The target is a bacterial peptidyl-prolyl cis-trans isomerase, an enzyme that speeds the flipping of peptide bonds preceding proline. The site is a hydrophobic pocket and the loops and helices around it, and the binder is a nanobody.

Target sequence: MSTISDVSSKAFTQNPYNQGIKNAAEGKKFLEENKHKSEVETTESGLQYKVIKKGSGRNPKASDEVEVHYRGTLLNGQEFDSSYQRNKSTTFKLDQVIAGWTEGLQKMSKGSKFEFYIPPELAYGKMGTMGKIGPNATLIFEVELLDIKH

Starting nanobody: QVQLVESGGGLAQAGGSLRLSCAASGRSLDEFDMAWFRQPPGKEREFVAAGSSDGDSTYYADSVKGRFTISRDNAKNTVYLQMNSLKPEDTAVYYCAAKIILSPLGPEDFHYWGQGTQVTVSS

Modelled complex:
């Protein structure tokens, strides 16, 4: 009863078990349709992405720090996080973030902007977060790579 | 790197109140999910309360629900634990903890920890 999924009867307006089933079904459908779009690439892990703006130079490695602007939304368009809303870029150690980011940002060069479509296995899985990200949620991130810091 | 420093602990009477503060430096608190843990004498550290980085979601251990409130003030880069209706069982070292918002860690796993502040509740 100590996991987020186990706290299902209180903090959420809906039963989190049922929300997880709904999220999984909606995410699977979205990703299946999205992978067939001509601008979308799908990797072996199941990560999908679209290049919005090309950059130049080297890509980061997993051991690097990256400075980004980013926006994260659920499939229904609800924003759960944004560095733009904070008016401040954010720096991450690329090996300390969710797997979809670790893999995805290594495909970006400085100055580029990608849109990522991240299945729950590469994000927060069955547990979700304490915040707005429920169980089995597929996430959409818009990420602008501003700098690579070694 | 974020450094967390707890304050506001001390001696309280049963039924009294205390407010703990956790001041962060080095990075903005809006980049983290925040939590309070406590370690009672001779026992394992246990979860007390957590709050998401956007402030929209809070969680409490059953033993403190209705008595304790986690809150944050991002302008002061500080998270608080308001402790009301204190009981002798609340006696513990209280720790502030922070987790990076894009981290794959589980719900009760945290990256950064403060040094702790002692709370002692006498009957």
């Amino acid at each position: 009863m100590s996991t987020i999924s186990d706290v299902s009867s209180k903090a959420f307006t809906q039963n989190p078990y049922n929300q997880g089933i709904k999220n999984a079904a909606e995410g699977k459908k979205f990703l299946e349709e999205n992978k067939h779009k001509s601008e979308v690439e799908t990797t072996e892990s199941g990560l999908q992405y679209k290049v919005i703006k090309k950059g130049s130079g080297r890509n980061p490695k997993a051991s690097d720090e990256v400075e980004v602007h980013y926006r994260g939304t659920l499939l229904n368009g609800q924003e759960f996080d944004s560095s733009y809303q904070r008016n401040k870029s954010t720096t991450f150690k690329l090996d300390q973030v969710i797997a979809g980011w670790t893999e995805g940002l290594q495909k970006m060069s400085k100055g580029s902007k990608f849109e990522f479509y991240i299945p729950p296995e590469l994000a927060y899985g069955k547990m979700g977060t304490m915040g707005k990200i429920g169980p089995n949620a597929t996430l959409i991130f818009e990420v602008e790579l501003l700098d690579i810091k070694h | 790197q974020v450094q967390l420093v707890e304050s506001g602990g001390g001696l309280a009477q049963a039924g009294g109140s205390l407010r703990l503060s956790c001041a962060a430096s080095g990075r903005s608190l809006d980049e983290f999910d925040m939590a309070w843990f406590r370690q009672p004498p001779g026992k394992e550290r246990e979860f007390v309360a957590a709050g998401s980085s956007d402030g929209d979601s809070t969680y409490y251990a059953d033993s403190v629900k209705g008595r304790f409130t986690i809150s944050r003030d991002n302008a002061k880069n500080t998270v608080y634990l308001q402790m009301n209706s204190l009981k002798p069982e609340d006696t513990a070292v209280y720790y502030c903890a922070a987790k990076i918002i894009l981290s794959p860690l589980g719900p009760e796993d945290f990256h950064y920890w403060g040094q702790g502040t002692q709370v002692t509740v006498s009957s």

Residues are numbered sequentially along each chain, not by an antibody scheme. All structures and binding effects here come from a prediction model, not from laboratory tests. Each mutant is made from the best design so far, the incumbent, and compared with it.

What happens with A50V in CDR2 and I100M in CDR3? The mutant ranks far worse. The binder's Ala50 had rested against the target's Met130, and Ile100 against its Phe92, but now the model finds no reliable pose. Branched valine might crowd its neighbors, or flexible methionine might fit loosely; the pair cannot tell us which.

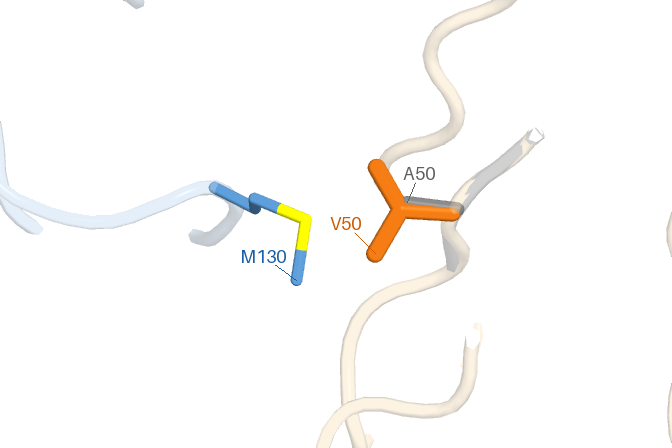
A50V laid onto the earlier pose beside Met130, with the old side chain gray, the new one orange and target residues blue. Dashes in these pictures mark polar contacts in a single prediction; the text follows the consensus of the predictions, so the two can differ.

How about D30Y in CDR1 with S103K in CDR3? The calculation strongly disfavors them. The binder's Asp30 had leaned on the target's Arg86, while Ser103 grazed Gln96, Val97, Ile98 and Tyr124. The mutant cannot be placed with confidence. Losing an acid beside arginine and adding a long cation near the pocket are both plausible costs.

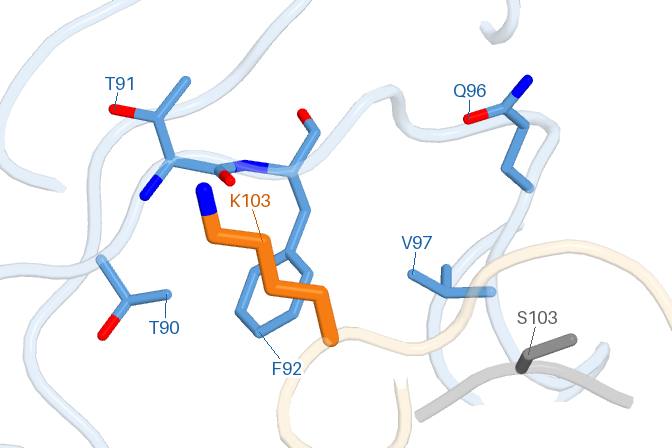
S103K laid onto the earlier pose, with the target's Phe92, Gln96 and Val97.

What does L102K do in CDR3? Predicted binding is much weaker, with no dependable pose. The binder's Leu102 had nestled among the target's Phe92, Val97, Trp101 and Phe141, with a backbone hydrogen bond to Ile98. Burying a charge among those oily side chains is probably expensive.

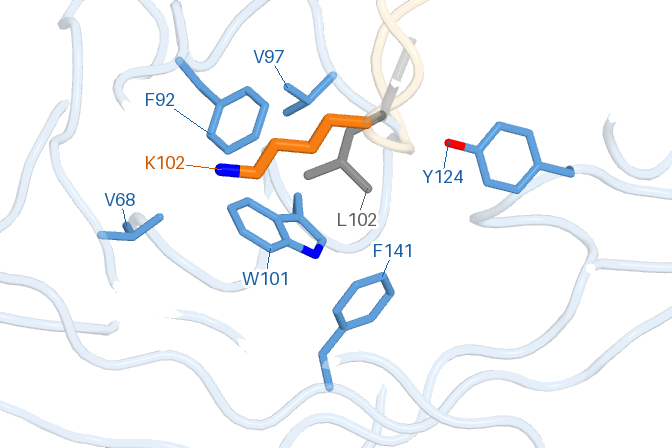
L102K laid onto the earlier pose, among the target's Phe92, Val97, Trp101 and Phe141.

How do S52T in CDR2 and P104R in CDR3 fare? The mutant is predicted to bind better and becomes the incumbent. The binder's Thr52 touches the target's Met130, as serine did. Pro104 had simply rested on Val97 and Ile98, whereas Arg104 lies along Gln96 and Val97 and hydrogen-bonds to Thr102 and the backbone of Asp95, Gln96 and Val97. Arginine offers donors that proline lacks, though either edit could contribute. Elsewhere, the binder's Tyr59 gains a bond to the target's Gly131 backbone, and Pro107 leaves Met127.

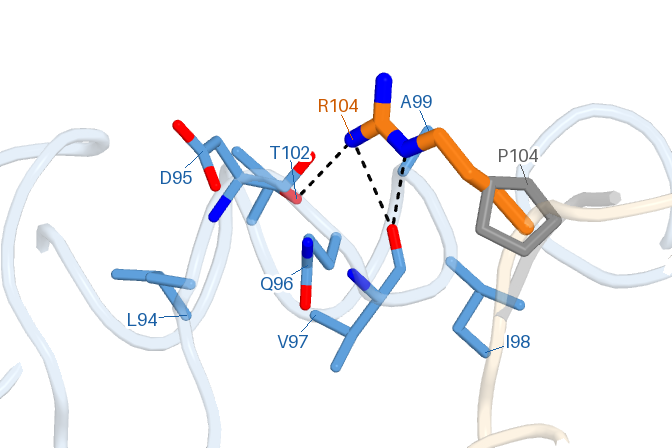
P104R with the target's Asp95, Gln96, Val97 and Thr102.

What comes of R27Y in CDR1 with P107G in CDR3? The pair ranks far worse, and the pose becomes uncertain. The binder's Arg27 had hydrogen-bonded to the backbone of the target's Thr91, and Pro107 had lain against Phe12. Tyrosine may not reproduce that bond, and glycine may loosen the loop.

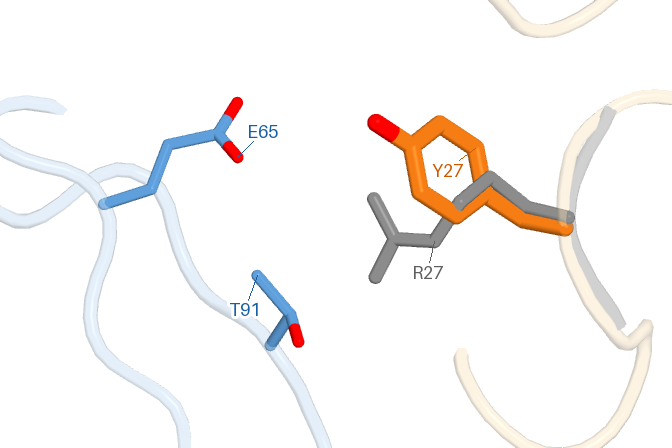
R27Y laid onto the earlier pose, near the target's Glu65 and Thr91.

And Y59L in CDR2 together with R104Y? This mutant is heavily disfavored by the calculation, which settles on no convincing complex. The binder's Tyr59 had covered the target's Met130 and bonded to the Gly131 backbone. Leucine has no hydroxyl to offer, and tyrosine at 104 is unlikely to replace arginine's network around Asp95 to Val97. Either loss could matter.

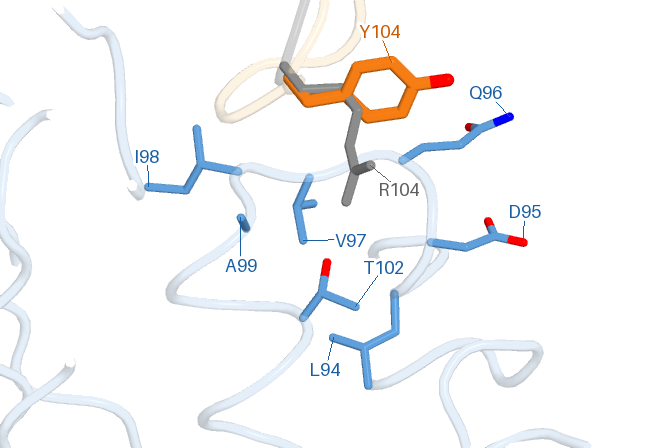
R104Y with the target's Asp95, Gln96, Val97 and Thr102.

What is the effect of E108D in CDR3? Predicted binding is stronger, and the edit is kept. The binder's Glu108 had only brushed the target's Ser9 and Phe12. Asp108 sits against Ile4 and hydrogen-bonds to the Ser5 side chain and the backbone of both residues. Aspartate suits the start of a helix, where backbone NH groups lie exposed, which may explain the gain. The binder's framework residue Phe47 also trades the target's Phe12 for Thr3, Ile4 and Val7.

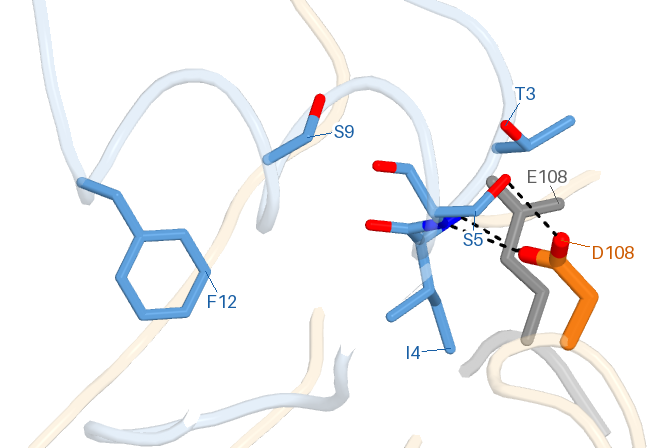
E108D with the target's Ile4, Ser5, Ser9 and Phe12.

Where do D30E and D33L, both in CDR1, lead? The mutant is predicted to bind far worse. The binder's Asp30 had contacted the target's Arg86 and formed a salt bridge with Lys88; Glu30 loses the bridge and hardly reaches Arg86. Leu33 touches Met130, as aspartate did. New contacts from the binder's Phe47 and Asp62 do not compensate, and Tyr59 slips off the target's Ser8. The acid's length may matter, but the edits are not tested separately.

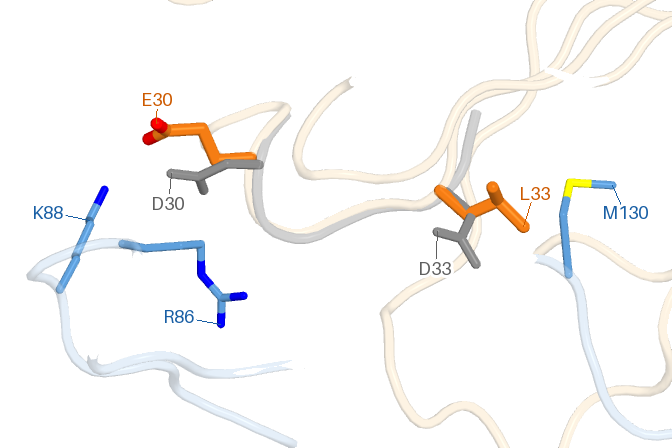
D30E and D33L with the target's Arg86, Lys88 and Met130.

What about S28T in CDR1 with H111P in CDR3? The calculation favors this mutant, making it the incumbent. The binder's Ser28 had been marginally in touch with the target's Lys88, and Thr28 hydrogen-bonds to it. His111 had skimmed Gln96, while Pro111 has no consistent partner. The binder's Ile100 also regains Phe92, and the Ser103 backbone bonds to Tyr124. The new bonds may help, as may a loop stiffened by proline, so the credit stays with the pair.

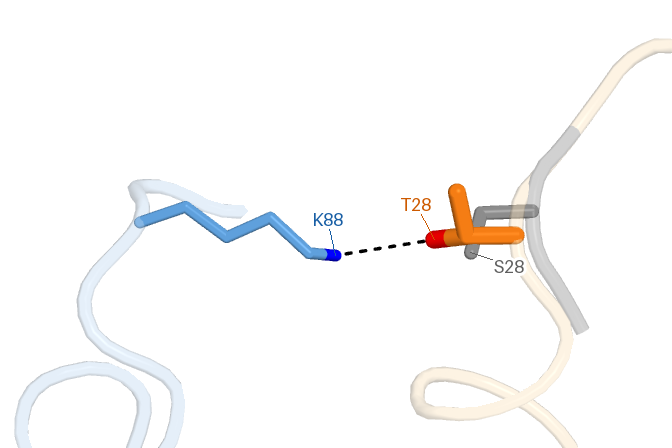
S28T beside the target's Lys88.

How does CDR1 respond to D30W and A35V? Predicted binding is far weaker. The binder's Trp30 lies against the target's Arg86 and Lys88 but cannot form aspartate's salt bridge, and Thr28 and Glu31 lose their bonds to Lys88 too. Val35 meets the target's Ile4 more fully than alanine did, while the binder's Ala50 loses it. The disrupted polar cluster is a likely cause, although valine may share the blame.

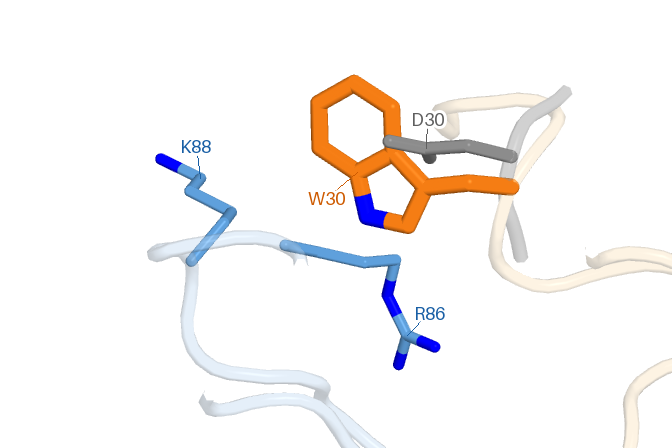
D30W with the target's Arg86 and Lys88.

What does L102Y bring? It ranks far worse and yields no trustworthy pose. In the incumbent, the binder's Leu102 is enclosed by the target's Tyr70, Phe92, Trp101 and Phe141. An aromatic pocket need not welcome another ring: tyrosine is probably too long, and its hydroxyl would need a partner.

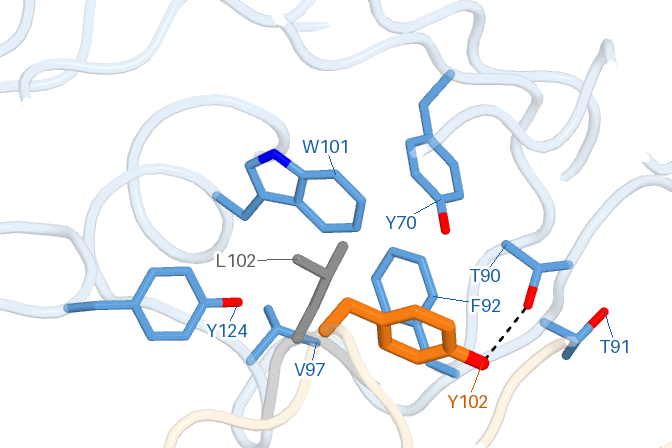
L102Y among the target's Tyr70, Phe92, Val97 and Trp101.

How does Y59W compare? It is predicted to bind worse. The binder's Tyr59 had spanned the target's Val7, Ser8, Ala11 and Met130 while bonding to the Gly131 backbone. Trp59 touches Val7, Met130 and Gly131 but gives up Ser8, Ala11 and the bond, suggesting that tyrosine's shape and hydroxyl fit better. The binder's Ala50 and Ser103 also lose their links to Ile4 and Tyr124.

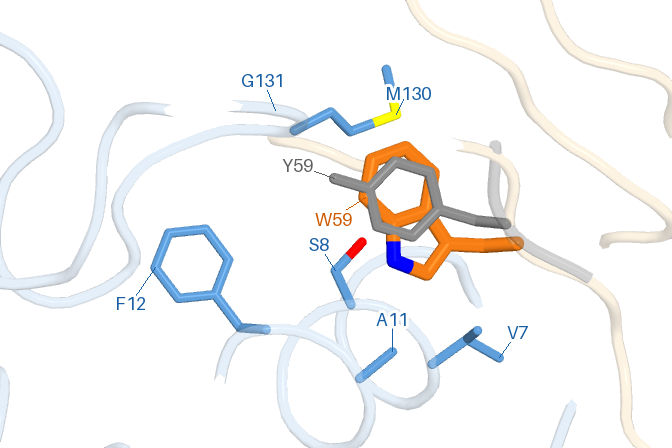
Y59W with the target's Val7, Ser8, Ala11, Met130 and Gly131.

What follows from L102Q? The calculation strongly disfavors it and cannot position the binder reliably. Glutamine is neutral and near leucine in size, but its amide is a poor match for the target's Phe92, Trp101 and Phe141. Taken with lysine and tyrosine, this suggests that the pocket prefers a compact, nonpolar side chain.

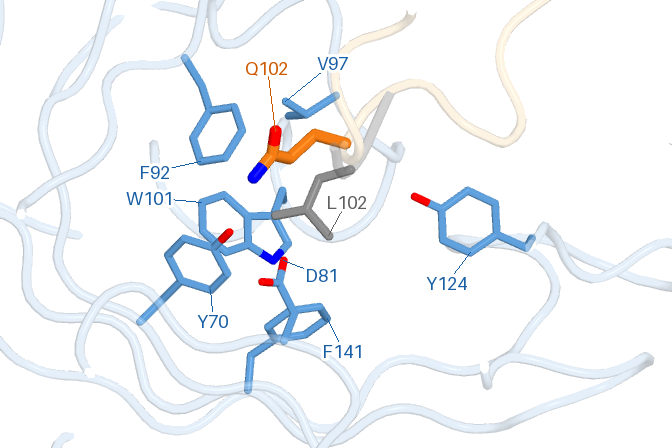
L102Q laid onto the earlier pose, among the target's Tyr70, Phe92, Trp101 and Phe141.

What does S57K do in CDR2? The mutant ranks worse. The binder's Ser57 had scarcely met the target's Gly131, and Lys57 hydrogen-bonds to its backbone. However, the binder's Tyr59 switches its own bond from Gly131 to Met130, and Ala50 loses Ile4. The new bond appears to displace an existing one.

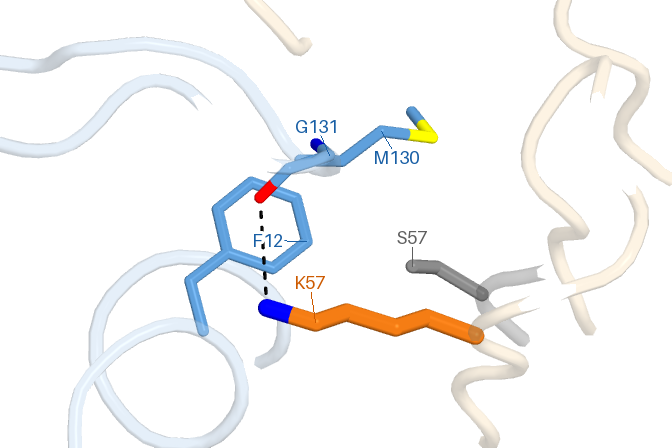
S57K with the target's Phe12, Met130 and Gly131.

And the reversion T52S? Predicted binding is weaker, which supports threonine's own contribution in this background. Both side chains touch the target's Met130. The binder's Glu31 gains contact with Arg86, while Ser103 loses its bond to Tyr124. Threonine's methyl may improve the fit, but the contacts give no clear explanation.

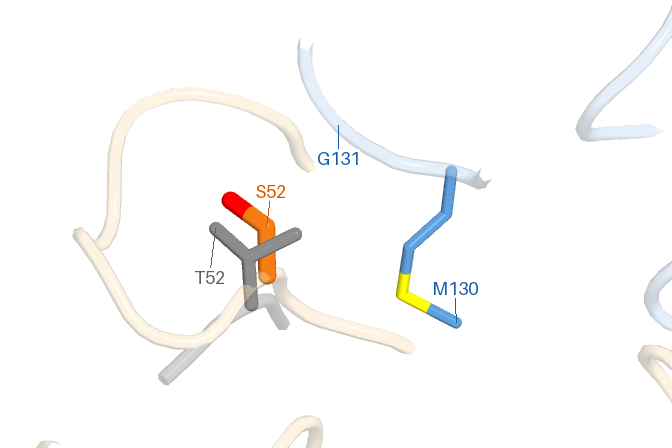
T52S beside the target's Met130 and Gly131.

What happens with A50I? It is predicted to bind much worse. The binder's Ala50 had touched both Ile4 and Met130 of the target, and Ile50 keeps only Met130. The binder's Leu102 gains Val97, but Asp33 loses Met130, Tyr59 loses Ser8, and Ser103 loses Tyr124. Extra bulk probably pries the surfaces apart, consistent with the earlier mutant containing valine here.

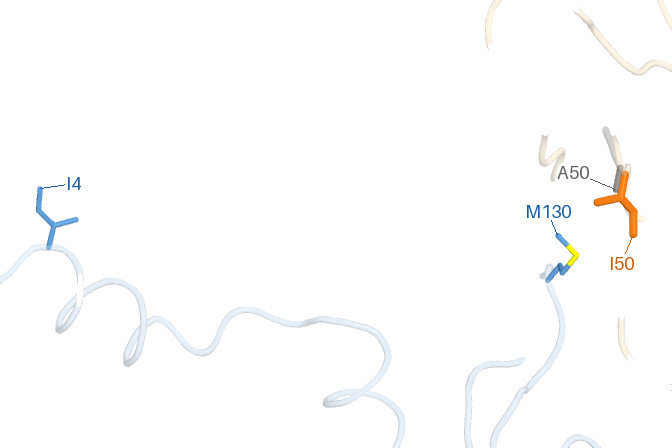
A50I with the target's Ile4 and Met130.

The best design overall carries S28T, S52T, P104R, E108D and H111P. It ranks far better than the start, and its modelled interface is confident.

Final nanobody: QVQLVESGGGLAQAGGSLRLSCAASGRTLDEFDMAWFRQPPGKEREFVAAGTSDGDSTYYADSVKGRFTISRDNAKNTVYLQMNSLKPEDTAVYYCAAKIILSRLGPDDFPYWGQGTQVTVSS

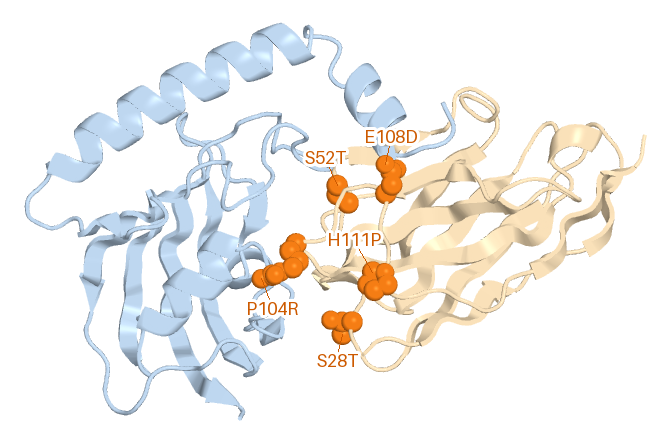
The final complex, with the target pale blue, the binder pale orange and side chains that differ from the start as orange spheres.

For this target, the predictions favor leucine at binder position 102, filling the aromatic pocket, with Ile100 and Ile101 against the target's Phe92. Around that core, they favor designs with arginine at 104 bonding to the target's Asp95 to Val97 backbone, and aspartate at 108 meeting Ile4 and Ser5. The target's Met130 is best served by a small Ala50, Thr52 and Tyr59, the last also bonding to Gly131. Its lysines take polar or acidic partners: Thr28, Asp30 and Glu31 for Lys88, and the untested Asp54 and Asp56 for Lys132.

The predictions argue against charged, polar or oversized side chains at 102, bulk at 50, tryptophan at 59 and lysine at 57. Replacing Asp30 also looks risky, although it is only ever changed alongside another edit.